Mutating a nanobody against a DUF1569 domain-containing protein

The starting design is a nanobody set against a DUF1569 domain-containing protein from Acidobacteriota.

Target: MKSLFNPADRESLSHRLAALEPDAQRQWGKMDPAQMLKHCSIALGDLLGDRSVKQAFLGKLITPLIRGQIFGEKPFRRNSPTDPIYVVSDLQDFEAERTRLATLIDRVVQRGAAKTEGRVHPFFGRLSGDQWGRLIYKHFDHHLRQFGV

Starting design: QVQLVESGGGLVQAGGSLRLSCAVSGRTSSNLAVGWFRQAPGKEREFVAGILWRGDNTYVADSAKGRFTISRDNAKNSVYLQMDSLKPEDTALYYCAAGHFDVASVLGGGEPDSYWGQGTQVTVSS

A model of the two together, with the target as the first chain:
Amino acid sequence: MKSLFNPADRESLSHRLAALEPDAQRQWGKMDPAQMLKHCSIALGDLLGDRSVKQAFLGKLITPLIRGQIFGEKPFRRNSPTDPIYVVSDLQDFEAERTRLATLIDRVVQRGAAKTEGRVHPFFGRLSGDQWGRLIYKHFDHHLRQFGV
Amino acid sequence: QVQLVESGGGLVQAGGSLRLSCAVSGRTSSNLAVGWFRQAPGKEREFVAGILWRGDNTYVADSAKGRFTISRDNAKNSVYLQMDSLKPEDTALYYCAAGHFDVASVLGGGEPDSYWGQGTQVTVSS
Repeated sequence: MKSLFNPADRESLSHRLAALEPDAQRQWGKMDPAQMLKHCSIALGDLLGDRSVKQAFLGKLITPLIRGQIFGEKPFRRNSPTDPIYVVSDLQDFEAERTRLATLIDRVVQRGAAKTEGRVHPFFGRLSGDQWGRLIYKHFDHHLRQFGV
Repeated sequence: QVQLVESGGGLVQAGGSLRLSCAVSGRTSSNLAVGWFRQAPGKEREFVAGILWRGDNTYVADSAKGRFTISRDNAKNSVYLQMDSLKPEDTALYYCAAGHFDVASVLGGGEPDSYWGQGTQVTVSS
């Protein structure tokens, strides 16, 4: 199972991120590469931040029913709608967003799985460090595939 | 776009059984989850059990595990909560709830649109 906390998997994601071009052709969705990078940064910022997070009620219903899909090996489906609060629709500086995301990834990796242990995802609830690493990897893999990398 | 109507609540003695029904209408899909929450007076709403509208996946919260069973009858467009070995602590207003899900869309922590019934009262006497 791939995980951000596995060094080889992290290096693979870093290589793919470095290969992303500012004008890369999206395979699905509405974001351009810079907007996608900011979208991913917002997700990591929530994990790294001090904000108290409580699981949503529908997350309590849905998460146990789809746990295998969340943490399984299969990629996420294409053209999945993104929560409107995480959709980035305005212009972004591609190189600034790439640098910011790389910095956030380094911070999460430096903290490691142990420091993410038990932190609450706003939809999926309390996750182990291993689950966090797998979830982050799958999320980034999904959006990198969105742009052919 | 999904409507939920609960029925089957009532008064029952401790140790007894009830079956709650949730009639599901409107736009359904393979990505719909349906389930039950309950709220006792002065307490927060809590999850009880859930089922996928399509497929075999079910889940029952620890407080009800072994006593409650959730099931679905797609021919009748209904979800059922069979409640056995009822205790006074199970007294609550029971809500049917539903939501469409997409794994990638929930990764950002947002909440998909939810649908809730009006609730049906379950009262368990000692």

Numbering is sequential along each chain, with no antibody scheme. The binder's framework, CDR1 and CDR2 lie along the target's largely nonpolar helical stretch from F57 to L65, while CDR3 reaches toward target F76, F123, F124 and H139. Every structure and outcome here is computed, and none is a laboratory measurement. Each variant is made from the current lead, initially the starting design, and compared with it. Mutations are always in the binder.

1. Q: Binder Y59, in CDR2, rests on target P64. Is the Y59F variant worth pursuing for binding?

A: Not for binding, which is predicted to stay about the same, so the lead stands. F59 still covers P64, suggesting that the hydroxyl is dispensable.

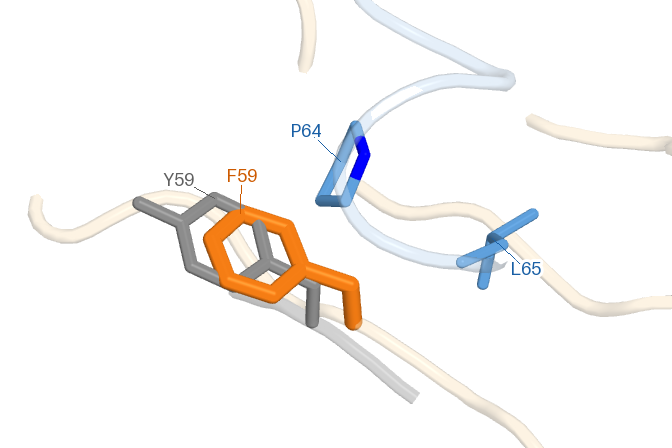
Y59F near target P64 and L65, with the old side chain gray, the new one orange and target residues blue. Only one of the repeated predictions is pictured each time, with dashes for its possible hydrogen bonds; the description keeps to bonds found in a majority of the models.

2. Q: Binder G50 (CDR2) grazes target L61 and L65. In CDR3, L107 sits among target F76, F124, L135 and H139, its backbone hydrogen-bonded to H121, and S114 meets target L58. Would G50I, L107M and S114L tighten or loosen the grip?

A: Loosen it greatly, the prediction says. No reliable pose emerges. Crowding at 50 or a poorer fit at 107 could be responsible, but neither is tested alone.

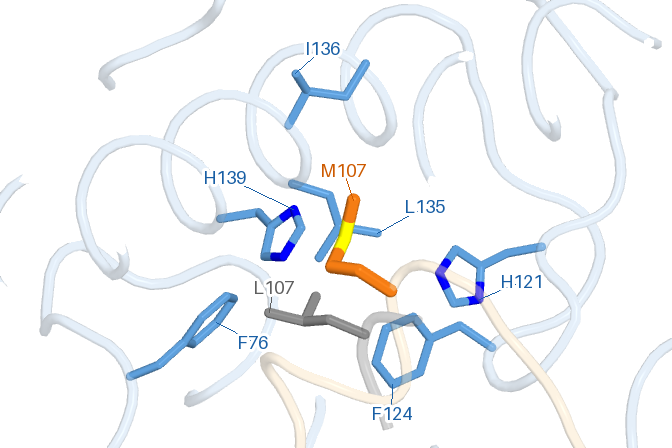
L107M with target F76, H121, F124, L135 and H139.

3. Q: Binder A33 (CDR1) touches target L61, G50 lies near L61, and D102 (CDR3) hydrogen-bonds to target S80. With A33Y, G50N and D102E, is binding tightened or loosened?

A: Loosened, as modelled. Y33 reaches target I62, L65 and I66, N50 bonds to the L61 backbone, and E102 retains S80. However, binder L52 and N57 lose their original holds on target L65, so the added bulk may displace useful contacts.

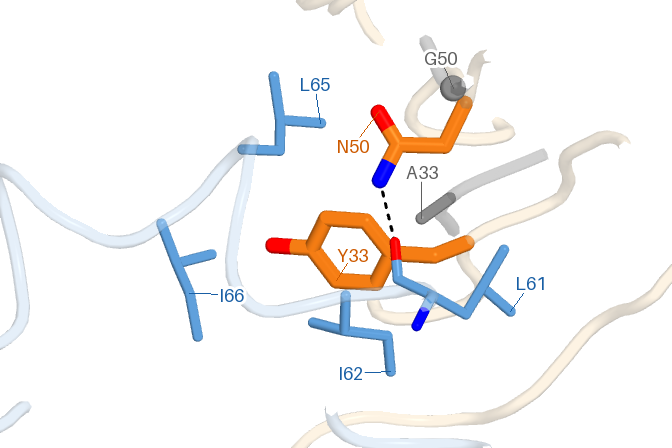
A33Y and G50N with target L61, I62, L65 and I66.

4. Q: Binder T58 (CDR2) skims target L65. In CDR3, G99 skims target L58 and I62, and F101 lies against I62 and I66. Do T58S, G99S and F101I leave the target more firmly bound?

A: No, less firmly, by prediction, and the pose is uncertain. Losing the aromatic ring or the glycine might explain it.

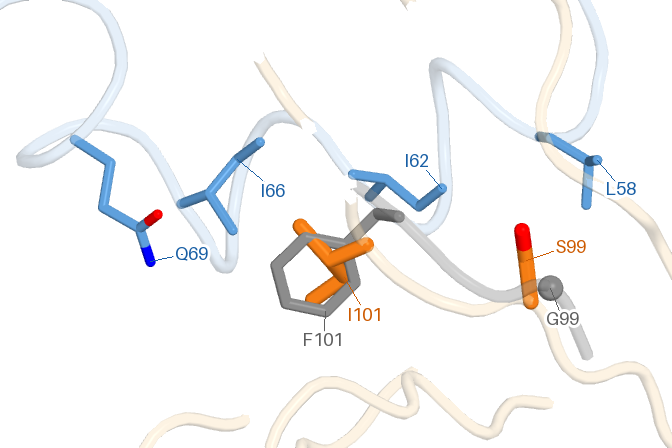
F101I and G99S with target L58, I62 and I66.

5. Q: Binder N31 (CDR1) brushes target R77. In CDR3, A104 meets target F76 and H142, and V106 meets F123 and F124. Does binding get worse or better with N31L, A104L and V106F?

A: Most likely neither, in the prediction. L31 finds no stable partner, L104 keeps only H142 and F106 only F123. The extra size seems to buy no extra packing.

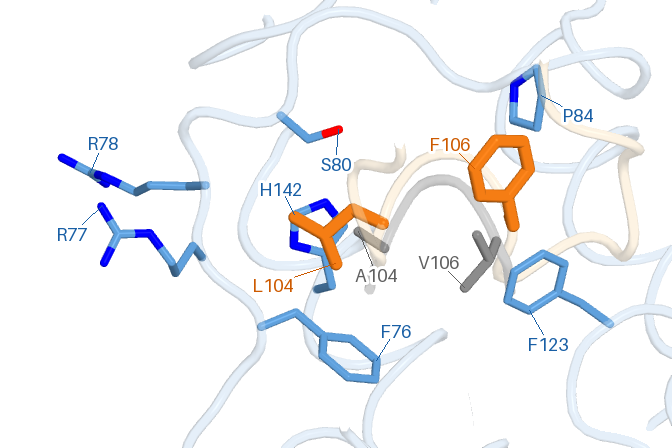
A104L and V106F with target F76, F123 and H142.

6. Q: Binder V34 (CDR1) and T58 lightly touch target L61 and L65 respectively, and Y59 covers target P64. Is a variant with V34F, T58Y and Y59W worth pursuing?

A: No, it is predicted to bind worse. The larger aromatics reach no new partners, and binder S105 loses its hydrogen bond to the target P81 backbone. The Y59F variant loses that bond harmlessly, so the cause is unclear.

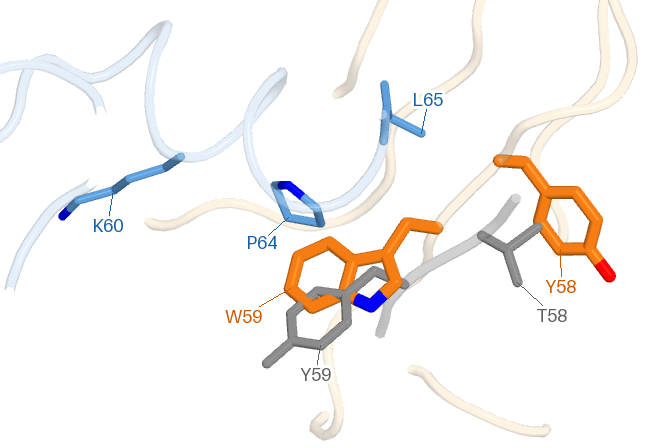
Y59W and T58Y with target K60, P64 and L65.

7. Q: Binder H100, in CDR3, makes only glancing contact with target I62. Would H100M tighten or loosen the grip?

A: Loosen it, according to the model. M100 has no lasting target contact. The contacts explain little, though a ring here might support the loop better than a flexible chain.

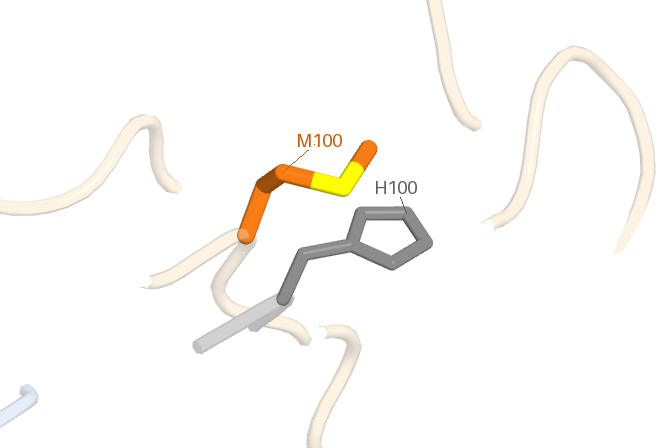
H100M, with no target residue near enough to draw.

8. Q: Binder G50 borders target L61 and L65, F101 contacts I62 and I66, and D102 bonds to S80. With G50R, F101L and D102E, is binding tightened or loosened?

A: Loosened sharply, by the look of the prediction, with no dependable pose. A long, charged arginine seems ill suited to those leucines, though the other mutations may contribute.

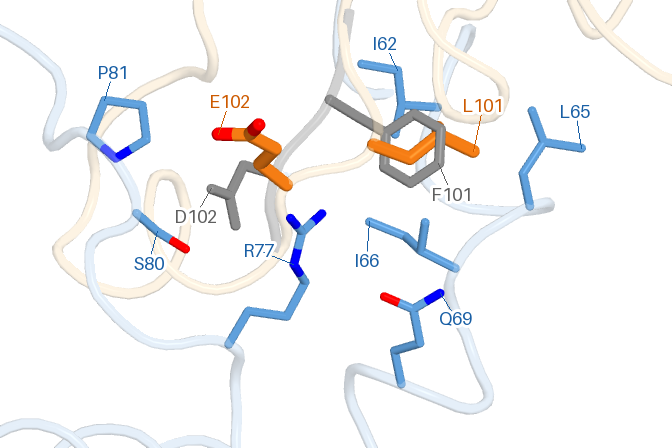
F101L and D102E with target I62, I66 and S80.

9. Q: Binder E111, in CDR3, touches target A56, and its backbone hydrogen-bonds to target D83. Does E111R leave the target more firmly bound?

A: Yes, more firmly, as computed, and it becomes the current lead. R111 has no consistent partner in this structure, but binder F37 gains target K60, and binder A104 trades target F76 for a backbone bond to H39. Reversing the charge may suit a surface bearing acidic D46 and D83.

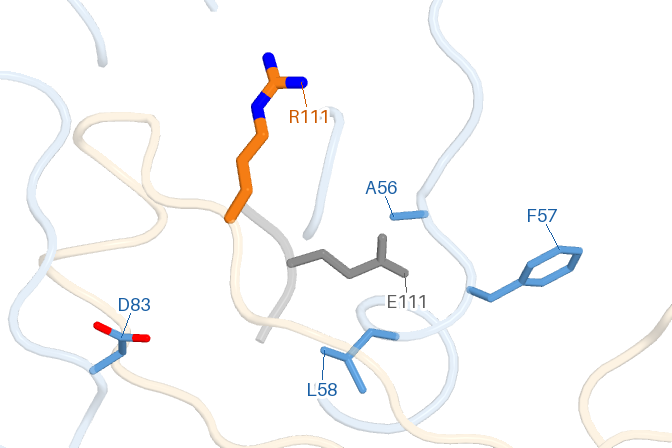
E111R with target A56, F57, L58 and D83.

10. Q: Binder G99 sits by target L58 and I62, and D102 bonds to target S80. Does binding get worse or better with G99F and D102S?

A: Much worse, the model suggests, and it settles on no convincing pose. Phenylalanine may not fit where glycine does, and serine may be too short to replace aspartate.

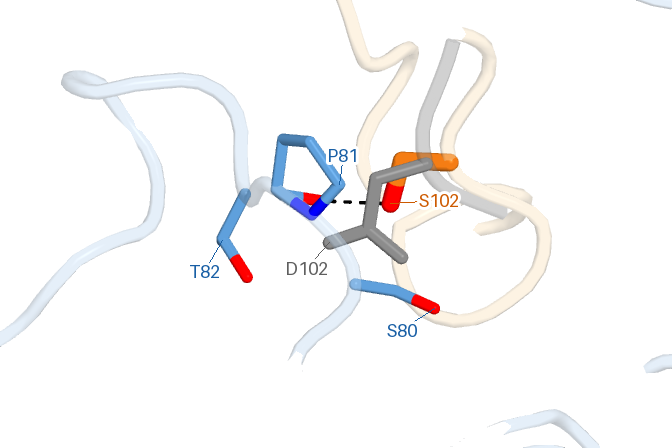
D102S with target S80, P81 and T82.

11. Q: In the lead, binder A104 bonds through its backbone to target H39, and neighboring S105 grazes H39 and I85. Is the A104I and S105V variant worth pursuing?

A: Yes, it is predicted to bind better, and both mutations join E111R in the lead. I104 nestles against target F76 and H142, while V105 only brushes I85. Filling the space between those rings is a plausible reason, though the mutations are not separated.

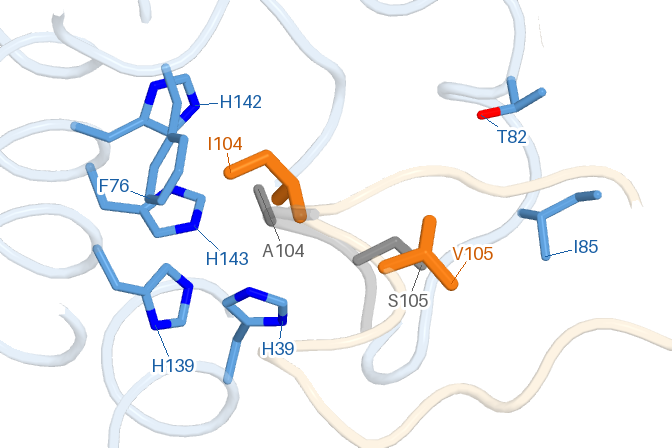
A104I and S105V with target H39, F76, I85 and H142.

12. Q: Binder I51, in CDR2, scarcely meets target L65. Would I51T tighten or loosen the grip?

A: Neither, likely: predicted binding is about level, and the lead stays. T51 is equally marginal to the interface, which may be why its polarity matters little.

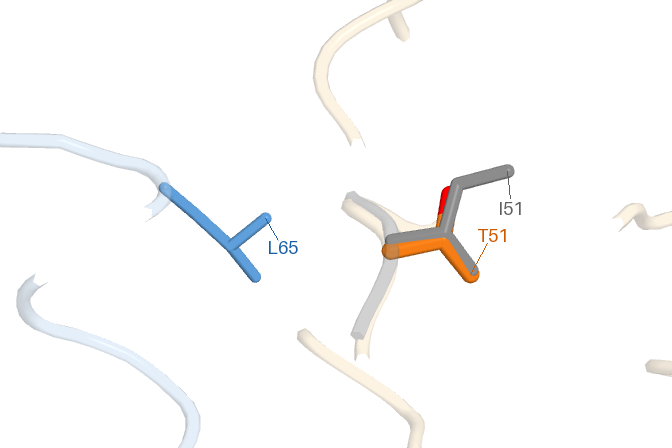
I51T with target L65.

13. Q: Binder G99 has only faint contact with target L58 and I62. With G99A, is binding tightened or loosened?

A: Loosened greatly, in the model. A99 presses on I62 and nearby packing rearranges. Binder R111 loses a salt bridge to target D46 and a contact with P122, both present in the lead by now. Even a methyl group appears too much here, whether through crowding or restricted backbone angles.

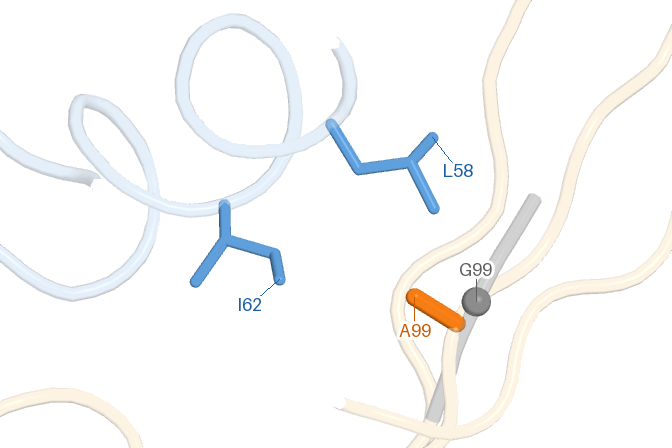
G99A with target L58 and I62.

14. Q: Binder I51 skims target L65, and V106 lies on target F123 and F124. Do I51T and V106P leave the target more firmly bound?

A: No, far less firmly, by prediction. The pose shifts: P106 takes over target F76 and H139, binder L107 moves to target A43 and L44, and binder I104 loses H142. Since I51T alone changes little, proline's rigid backbone is the likely cause.

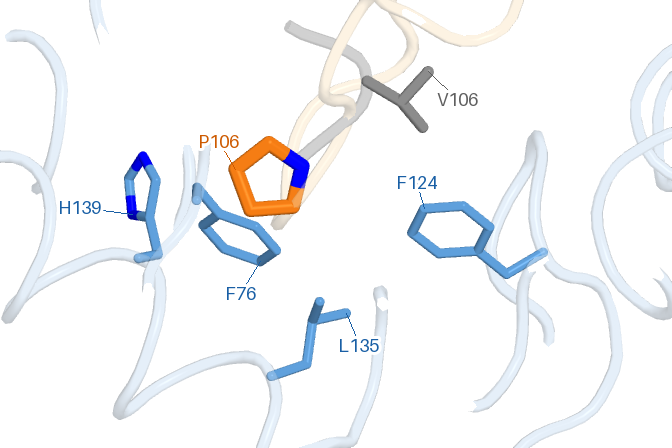
V106P with target F76, F124, L135 and H139, the lead superimposed on the variant's pose.

15. Q: Binder G50 and T58 both lie lightly against target L65, and D102 bonds to target S80. Does binding get worse or better with G50F, T58L and D102I?

A: Far worse, as predicted, with no trustworthy pose. Isoleucine's side chain cannot hydrogen-bond to S80, and phenylalanine may overfill position 50, but the blame cannot be divided.

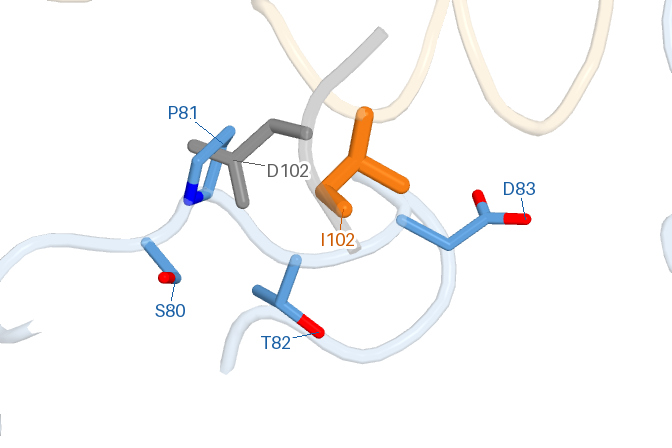
D102I with target S80, P81, T82 and D83.

16. Q: Binder H100 grazes target L58 and I62, V106 contacts F123 and F124, and S114 meets L58. Is a variant with H100F, V106M and S114I worth pursuing?

A: Yes, it is expected to bind better and becomes the lead. F100 remains peripheral, M106 keeps both phenylalanines, and I114 spans target F57 and L58. Binder E44 also regains its starting salt bridge to target K54. Wider nonpolar coverage may help, though no single mutation can be credited.

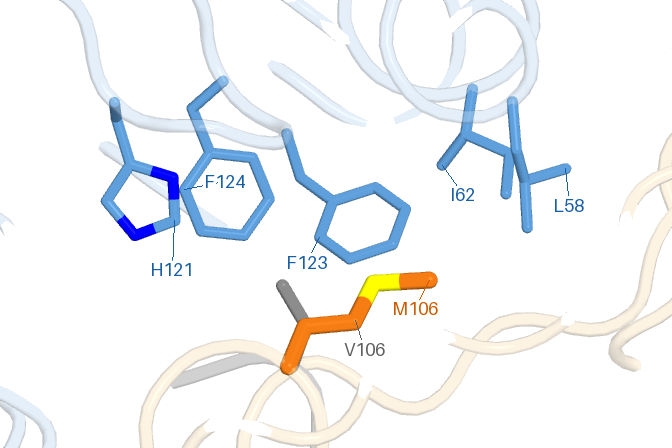
V106M with target H121, F123 and F124.

The best design overall carries H100F, A104I, S105V, V106M, E111R and S114I. It is predicted to bind far better than the start, with a confidently modelled interface.

Final design: QVQLVESGGGLVQAGGSLRLSCAVSGRTSSNLAVGWFRQAPGKEREFVAGILWRGDNTYVADSAKGRFTISRDNAKNSVYLQMDSLKPEDTALYYCAAGFFDVIVMLGGGRPDIYWGQGTQVTVSS

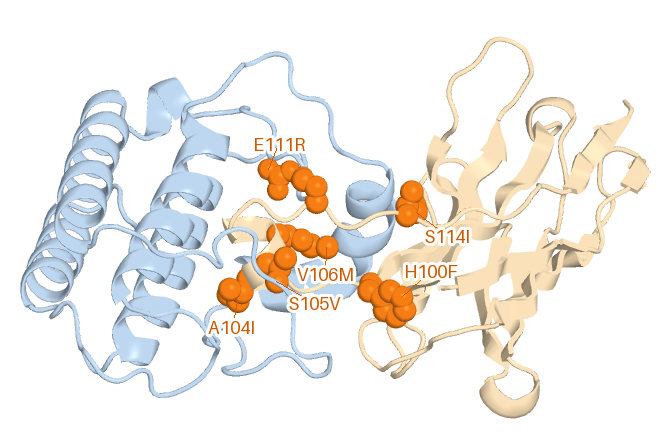
The final complex, with the target pale blue, the binder pale orange and side chains that differ from the start as orange spheres.

For this target, the predictions favor nonpolar side chains on two patches. Binder F37, F47, L52, F101, P112, I114 and W116 cover the target's F57 to I66 stretch, with either tyrosine or phenylalanine at 59. Binder V103, I104, M106 and L107 supply aliphatic packing against target F76, F123, F124, L135, H139 and H142. Polar contacts complete the interface: binder R111 with target D46, E44 with K54, D102 with S80, and N57 with the L65 backbone.

The predictions argue most clearly against replacing binder G99, and also against methionine at 100 and probably proline at 106. Every variant altering G50, F101 or D102 fares worse too, although always alongside other mutations, so keeping them is the cautious choice.